Mutating a nanobody against a DUF2147 domain-containing protein

The target is a DUF2147 domain-containing protein from Pseudomonadota: MKNATRATLLALACALLTPAAWAQSAAGTWKTIDDETKQAKALVQISEGADGQLSGRIVKLFNKPDAVCEKCDGANKGKPINGLTIVWGLKKDGEVWNGGEILDPKSGKVYSAKMKLVDGGSKLEVRGFLGVSLLGRTQVWERQ

The starting nanobody, numbered sequentially rather than by an antibody scheme, is: EVQLVESGGGLVQAGGSLRLSCVASGIISRLNDAAWYRQPPGNERDWVATIDGNLILYADSVKGRFTVSRDNAKNTLYLQMNSLEPEDTATYYCWDNDRRIWGQGTLVTVSS

Computed backbone of the complex, before any changes:
């Protein structure tokens, strides 16, 4: 009778040993690189909401840290780029996140977005494209 | 109101060291989220280092040679620059990210 209680506790402990691979997530802080200067451009913090959607906010803008989104539309017009939400609406679909959008604060344009973890999760491949076209730009962000 | 005053610049030989200071003056201010930038002669202002709470980051060109630190009691941000190279010649600026203000800069000249 006393041994049954110990077996129950061991079963609960096994449930706590789920592999960290289930927690493979794009959430975290990511460094972006300017392709022309090869310098750090920004830090983007990606968060997962309660609905499982990813969003991303610029938490540090390295070059021209006082810049504002002059070309943005709507509520983002004239807002500081540092602190701006630039990625939203991404949902996991197999090994990618898609169905979301990304804002380019320099041009004010909004693109359809896809993301995929690469290099063992240390890098995030970010692709922006217009409409249904897959002819877009690909960036690789580095996990911090 | 709040002003940032950089100091510690000067002329130094290649391979040498300098420590820059950035003091927040006026109303007592906390330099919690702050950074160093530099503007080489004839060039744009480039990011050097950031300190934001526990987050510390460096530009690749200074990694391993420069160290940013903060003394909260003195409202002072420091930049320790070691193994200086002529390419480090620039006016160095402090940036307070919370208040979105620049300092006036301090000139660093590295001679070969």
């Amino acid at each position: 009778m006393k041994n049954a209680t110990r077996a129950t506790l061991l079963a609960l402990a096994c449930a706590l040993l789920t592999p960290a691979a289930w927690a493979q997530s794009a959430a975290g802080t990511w460094k972006t690189i300017d392709d022309e200067t090869k310098q750090a451009k920004a830090l983007v913090q990606i968060s997962e909401g309660a609905d499982g959607q990813l969003s991303g906010r610029i938490v540090k803008l390295f070059n021209k840290p006082d810049a504002v989104c002059e070309k943005c539309d709507g509520a983002n017009k004239g807002k500081p780029i540092n602190g701006l939400t630039i990625v939203w609406g991404l949902k996991k679909d197999g090994e990618v996140w898609n169905g979301g959008e990304i804002l380019d604060p320099k041009s004010g344009k909004v693109y359809s977005a896809k993301m995929k973890l690469v290099d063992g999760g240390s890098k995030l491949e970010v692709r922006g494209f217009l409409g249904v076209s897959l002819l877009g730009r690909t960036q690789v962000w580095e996990r911090q | 109101e709040v002003q940032l005053v950089e100091s510690g610049g000067g002329l130094v030989q290649a391979g040498g060291s300098l420590r820059l200071s950035c003091v927040a003056s006026g109303i007592i201010s906390r330099l919690n989220d702050a950074a160093w930038y530099r503007q080489p002669p004839g060039n744009e202002r480039d990011w050097v280092a950031t300190i934001d709470g526990n987050l510390i980051l460096y530009a690749d060109s200074v990694k391993g040679r420069f160290t940013v630190s903060r003394d909260n009691a003195k409202n002072t941000l420091y930049l320790q620059m070691n193994s200086l190279e002529p390419e480090d010649t620039a006016t160095y600026y402090c940036w307070d990210n919370d208040r979105r203000i620049w300092g006036q800069g301090t000139l660093v000249t590295v001679s070969s």

All structures and binding outcomes here are computed predictions, and none has been checked by experiment.

Round 1 makes D33→W/R100→Y in the nanobody, and the variant ranks far lower than the starting design, our first incumbent. In CDR1, D33 forms a salt bridge with target K60, while R100 in CDR3 hydrogen-bonds to the backbone of target D66. Aromatic rings replace both charged side chains, and the variant cannot be placed reliably on the target. Either change could be responsible.

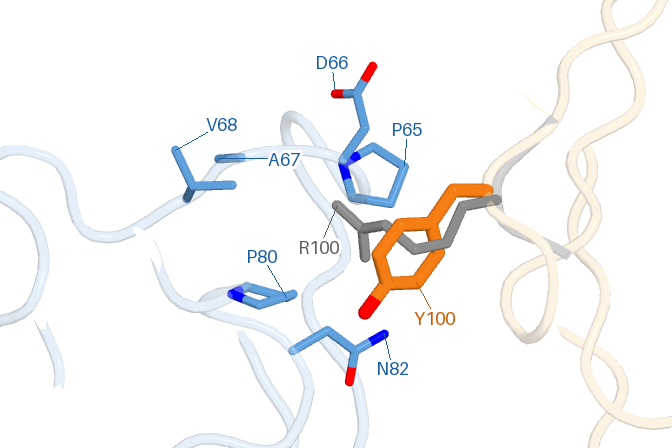
R100→Y is overlaid on the incumbent's pose near target P65, D66 and P80, with the old side chain gray, the new one orange and target residues blue. Each close-up shows one of several predicted models, with close polar atoms joined by dashes; the text goes by what most predictions agree on, which may be fewer bonds.

Round 2 tries T50→R/L57→N in CDR2 and also ranks far lower. Originally, T50 rests against target K60, and L57 against target L43 and F62. No dependable complex emerges, perhaps because arginine brings a positive charge up to a lysine while asparagine suits the hydrophobic patch poorly.

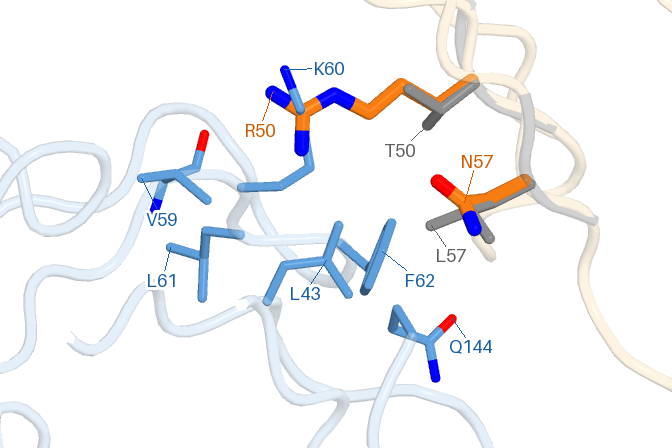
T50→R/L57→N is overlaid on the incumbent's pose beside target L43, K60 and F62.

With D52→T/L55→I, round 3 lands far lower than the incumbent. Threonine cannot keep the salt bridge from D52 to target K60, whereas L55 only grazes target L43. The lost charge is a possible cause, but the variant's placement is too uncertain to tell.

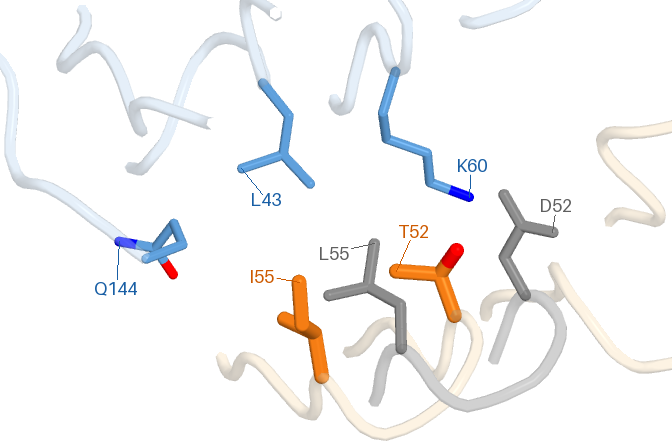
D52→T/L55→I is shown with target L43, K60 and Q144.

Round 4 pairs L55→I/N97→G, and the result ranks far lower, again without a convincing binding mode. Glycine removes the CDR3 side chain at a position that hydrogen-bonds to target N82, and isoleucine moves a branch closer to the backbone. These modest contacts do not readily explain so large a drop.

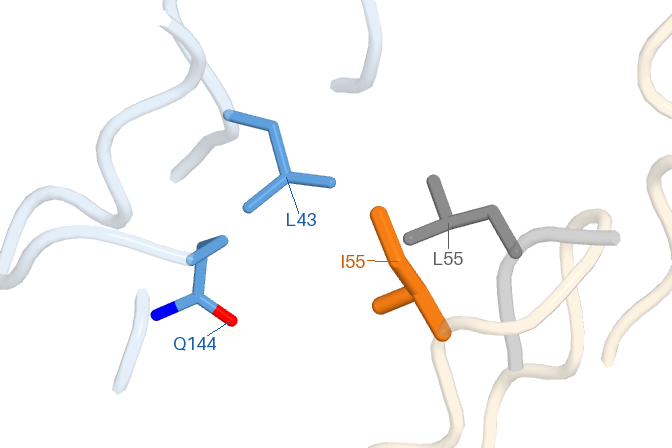
L55→I appears beside target L43 and Q144.

In round 5, D52→W/L57→T ranks far lower. The pair gives up the salt bridge to target K60 and shortens the side chain lying on target L43 and F62. With no trustworthy model of the complex, it is unclear whether tryptophan itself fits.

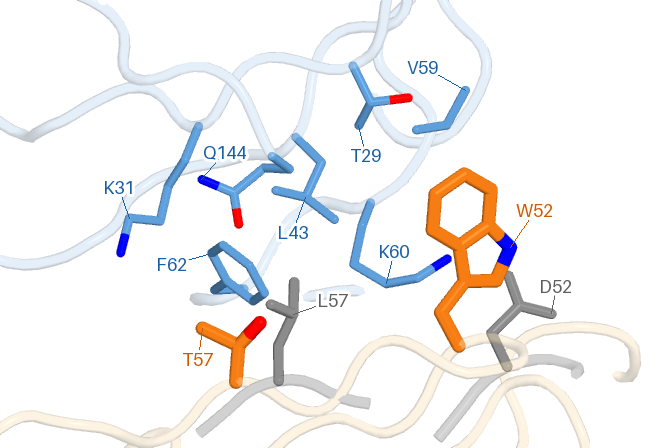
D52→W/L57→T is drawn among target L43, V59, K60 and F62.

Round 6 brings D52→Y/N97→G, which ranks higher and becomes the incumbent. Y52 exchanges the salt bridge with target K60 for packing against L43 and V59 in the target's strands. G97 loses the hydrogen bond to target N82 and makes no lasting contact. Covering hydrophobic side chains with a ring plausibly outweighs these losses, especially as nanobody D33 still pairs with the lysine, though the round does not separate the two mutations.

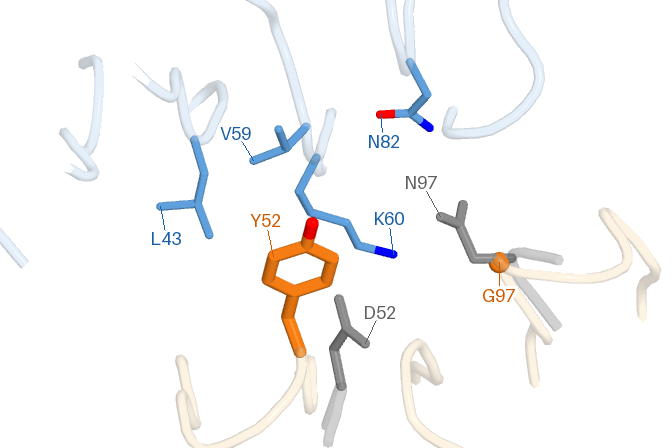
D52→Y/N97→G is shown with target L43, V59, K60 and N82.

Round 7 adds L55→Y/R100→G to that design and ranks lower. In the incumbent, L55 leans on target Q144, and R100 now only brushes the target. Y55 reaches target T29 and L43 as well as Q144, nanobody L57 picks up target K31, and G100 has no stable contact. The broader packing does not explain the decline; glycine may make CDR3 too flexible.

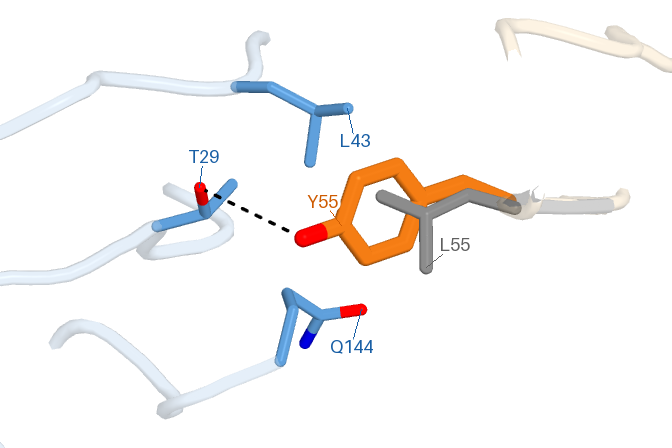
L55→Y sits alongside target T29, L43 and Q144.

Y52→V/R100→K, in round 8, ranks far lower and leaves the docking uncertain. Lysine keeps the charge at a marginal contact, while valine removes the ring that covers target L43 and V59. Valine may be too short to do the same job, even though it is hydrophobic.

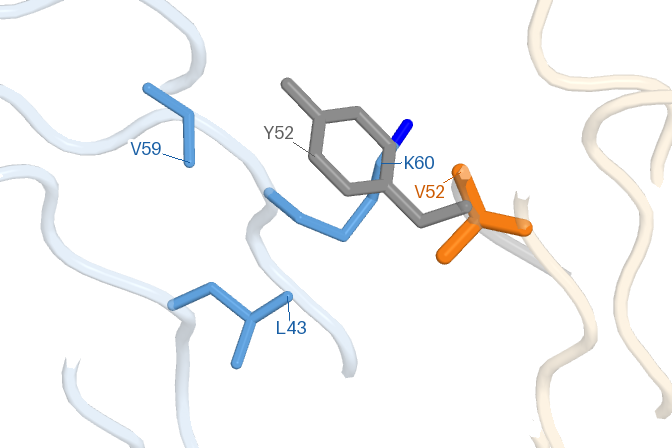
Y52→V is pictured with target L43, V59 and K60.

Round 9 tests Y52→D/L55→Q, which comes out far lower. Aspartate returns in place of the ring on target L43 and V59, and a polar amide replaces the leucine against target Q144. Reduced hydrophobic contact is a reasonable guess, but there is no reliable structure to support it.

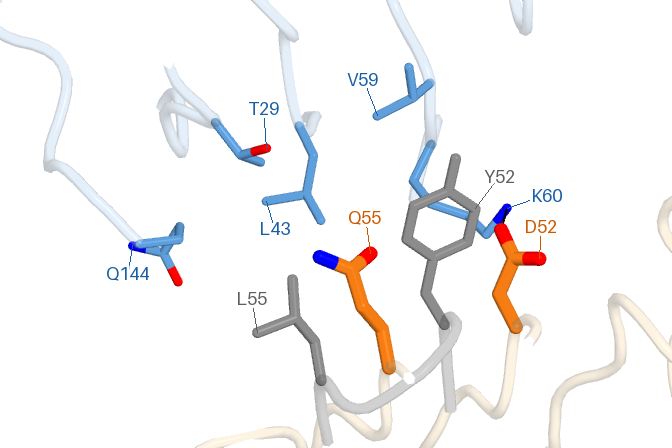
Y52→D/L55→Q is shown near target L43, V59, K60 and Q144.

For round 10 the mutations are T50→G/Y52→D, and the design ranks far lower. T50 lies against target F62 in this incumbent, so the pair strips packing from neighboring CDR2 positions. That may be why the model finds no settled arrangement.

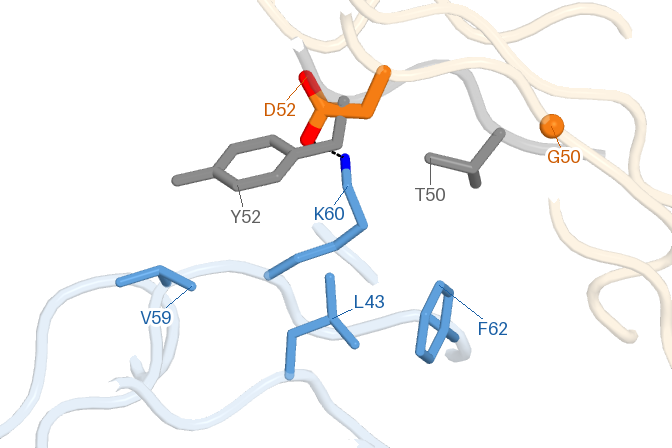
T50→G/Y52→D appears with target L43, V59, K60 and F62.

Round 11, T50→E/R100→S, ranks far lower too, with no credible placement. Glutamate might seem a partner for nearby target K60, but the threonine it replaces touches target F62, and burying a charge there could be costly. Serine also shortens the side chain that skims target P65, P80 and N82.

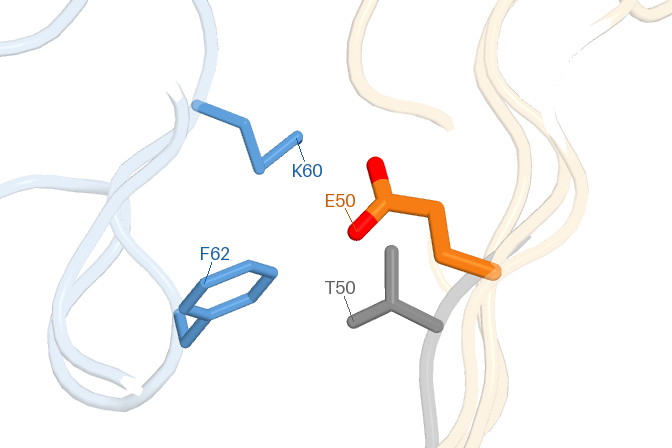
T50→E is drawn beside target K60 and F62.

In round 12, D33→N/L57→G falls far lower in the ranking. Asparagine keeps roughly the shape of D33 without the charge that pairs with target K60, and glycine leaves no side chain to cover target L43 and F62. Either loss could account for the poorly defined complex.

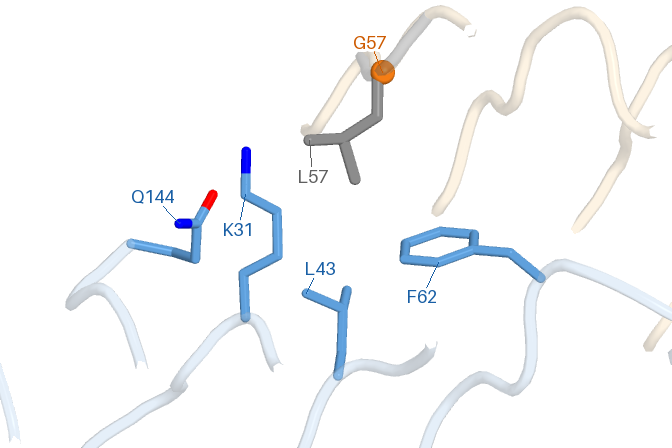
L57→G is overlaid on the incumbent's pose near target K31, L43, F62 and Q144.

Round 13 introduces L57→Y/R100→K, which ranks far higher and replaces the round 6 design as incumbent. Y57 keeps leucine's contacts with target L43 and F62, extends to K31 and Q144, and hydrogen-bonds to Q144. K100 makes no persistent contact. Tyrosine seems well suited to this hydrophobic patch with a polar rim, offering both a ring and a hydroxyl. It is the likelier source of the gain, although neither mutation is tested alone.

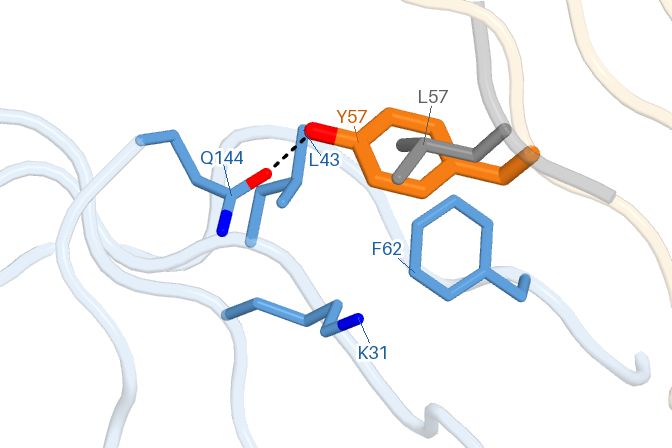
L57→Y is shown among target K31, L43, F62 and Q144.

Round 14 applies Y52→D/Y57→V to the new incumbent and ranks far lower. D52 recovers its salt bridge with target K60 but loses L43 and V59. V57 touches only target F62, and the framework residue W47 loses its packing against target N63. The restored charge pair apparently cannot make up for removing both rings.

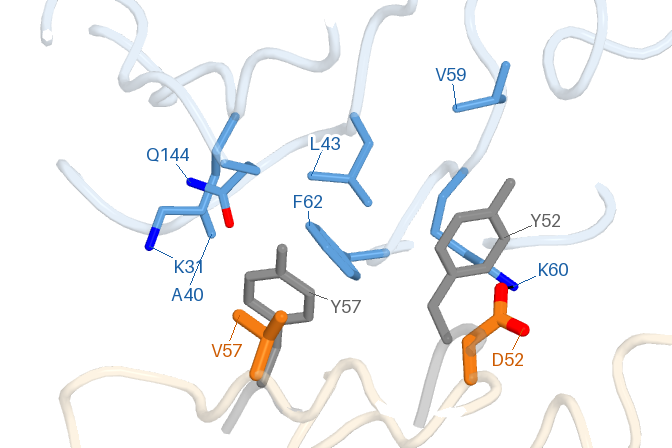
Y52→D/Y57→V is pictured with target K31, L43, V59, K60, F62 and Q144.

With D33→W/Y57→L, round 15 ranks far lower and yields no dependable complex. Tryptophan cannot form the salt bridge to target K60, and leucine lacks the hydroxyl to bond with target Q144. Earlier incumbents dock with L57, which casts suspicion on the change at 33 without isolating it.

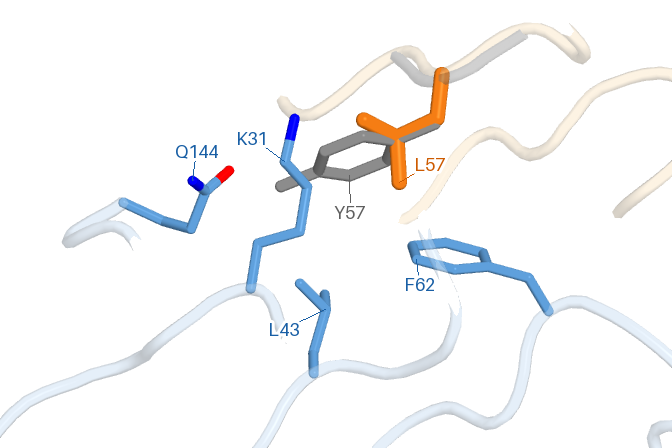
Y57→L is overlaid on the incumbent's pose beside target K31, L43, F62 and Q144.

The best design overall comes from round 13. It carries D52→Y/L57→Y/N97→G/R100→K, ranks far higher than the start and has a confidently predicted interface.

Its sequence is: EVQLVESGGGLVQAGGSLRLSCVASGIISRLNDAAWYRQPPGNERDWVATIYGNLIYYADSVKGRFTVSRDNAKNTLYLQMNSLEPEDTATYYCWDGDRKIWGQGTLVTVSS

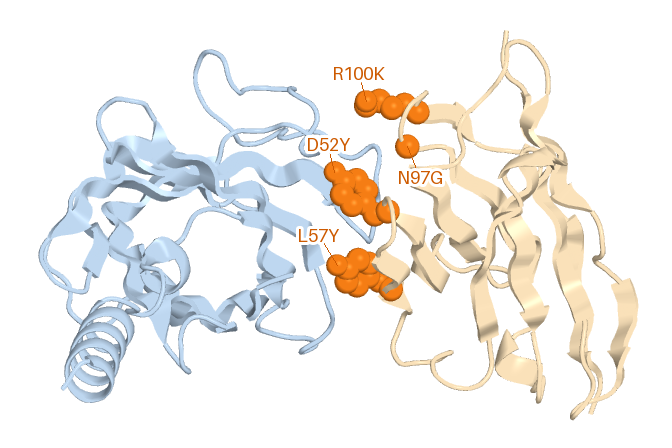
The whole final complex shows the target in pale blue, the nanobody in pale orange and the side chains that differ from the start as orange spheres.

Against this target, the predictions favor tyrosines at nanobody positions 52 and 57. The first covers target L43, V59 and K60, and the second spans target K31, L43 and F62 while hydrogen-bonding to Q144. Alongside them, the favored design keeps an acidic side chain at 33 for target K60 and a small, uncharged threonine at 50 against target F62.

The rest of the modeled interface comes from residues never mutated here. The nanobody's aromatic Y37, W47, W95 and W102 line the target loop from F62 to D66, while its E44 pairs with target K64 and its D60 rests on target Q39. Nanobody positions 97 and 100 end up without steady contacts.

The predictions disfavor variants that shrink either tyrosine, remove the charge at 33, put a charge or glycine at 50, or replace L55, though each warning rests on paired mutations. What they favor is aromatic coverage of the patch around target L43, with the salt bridge to target K60 kept beside it.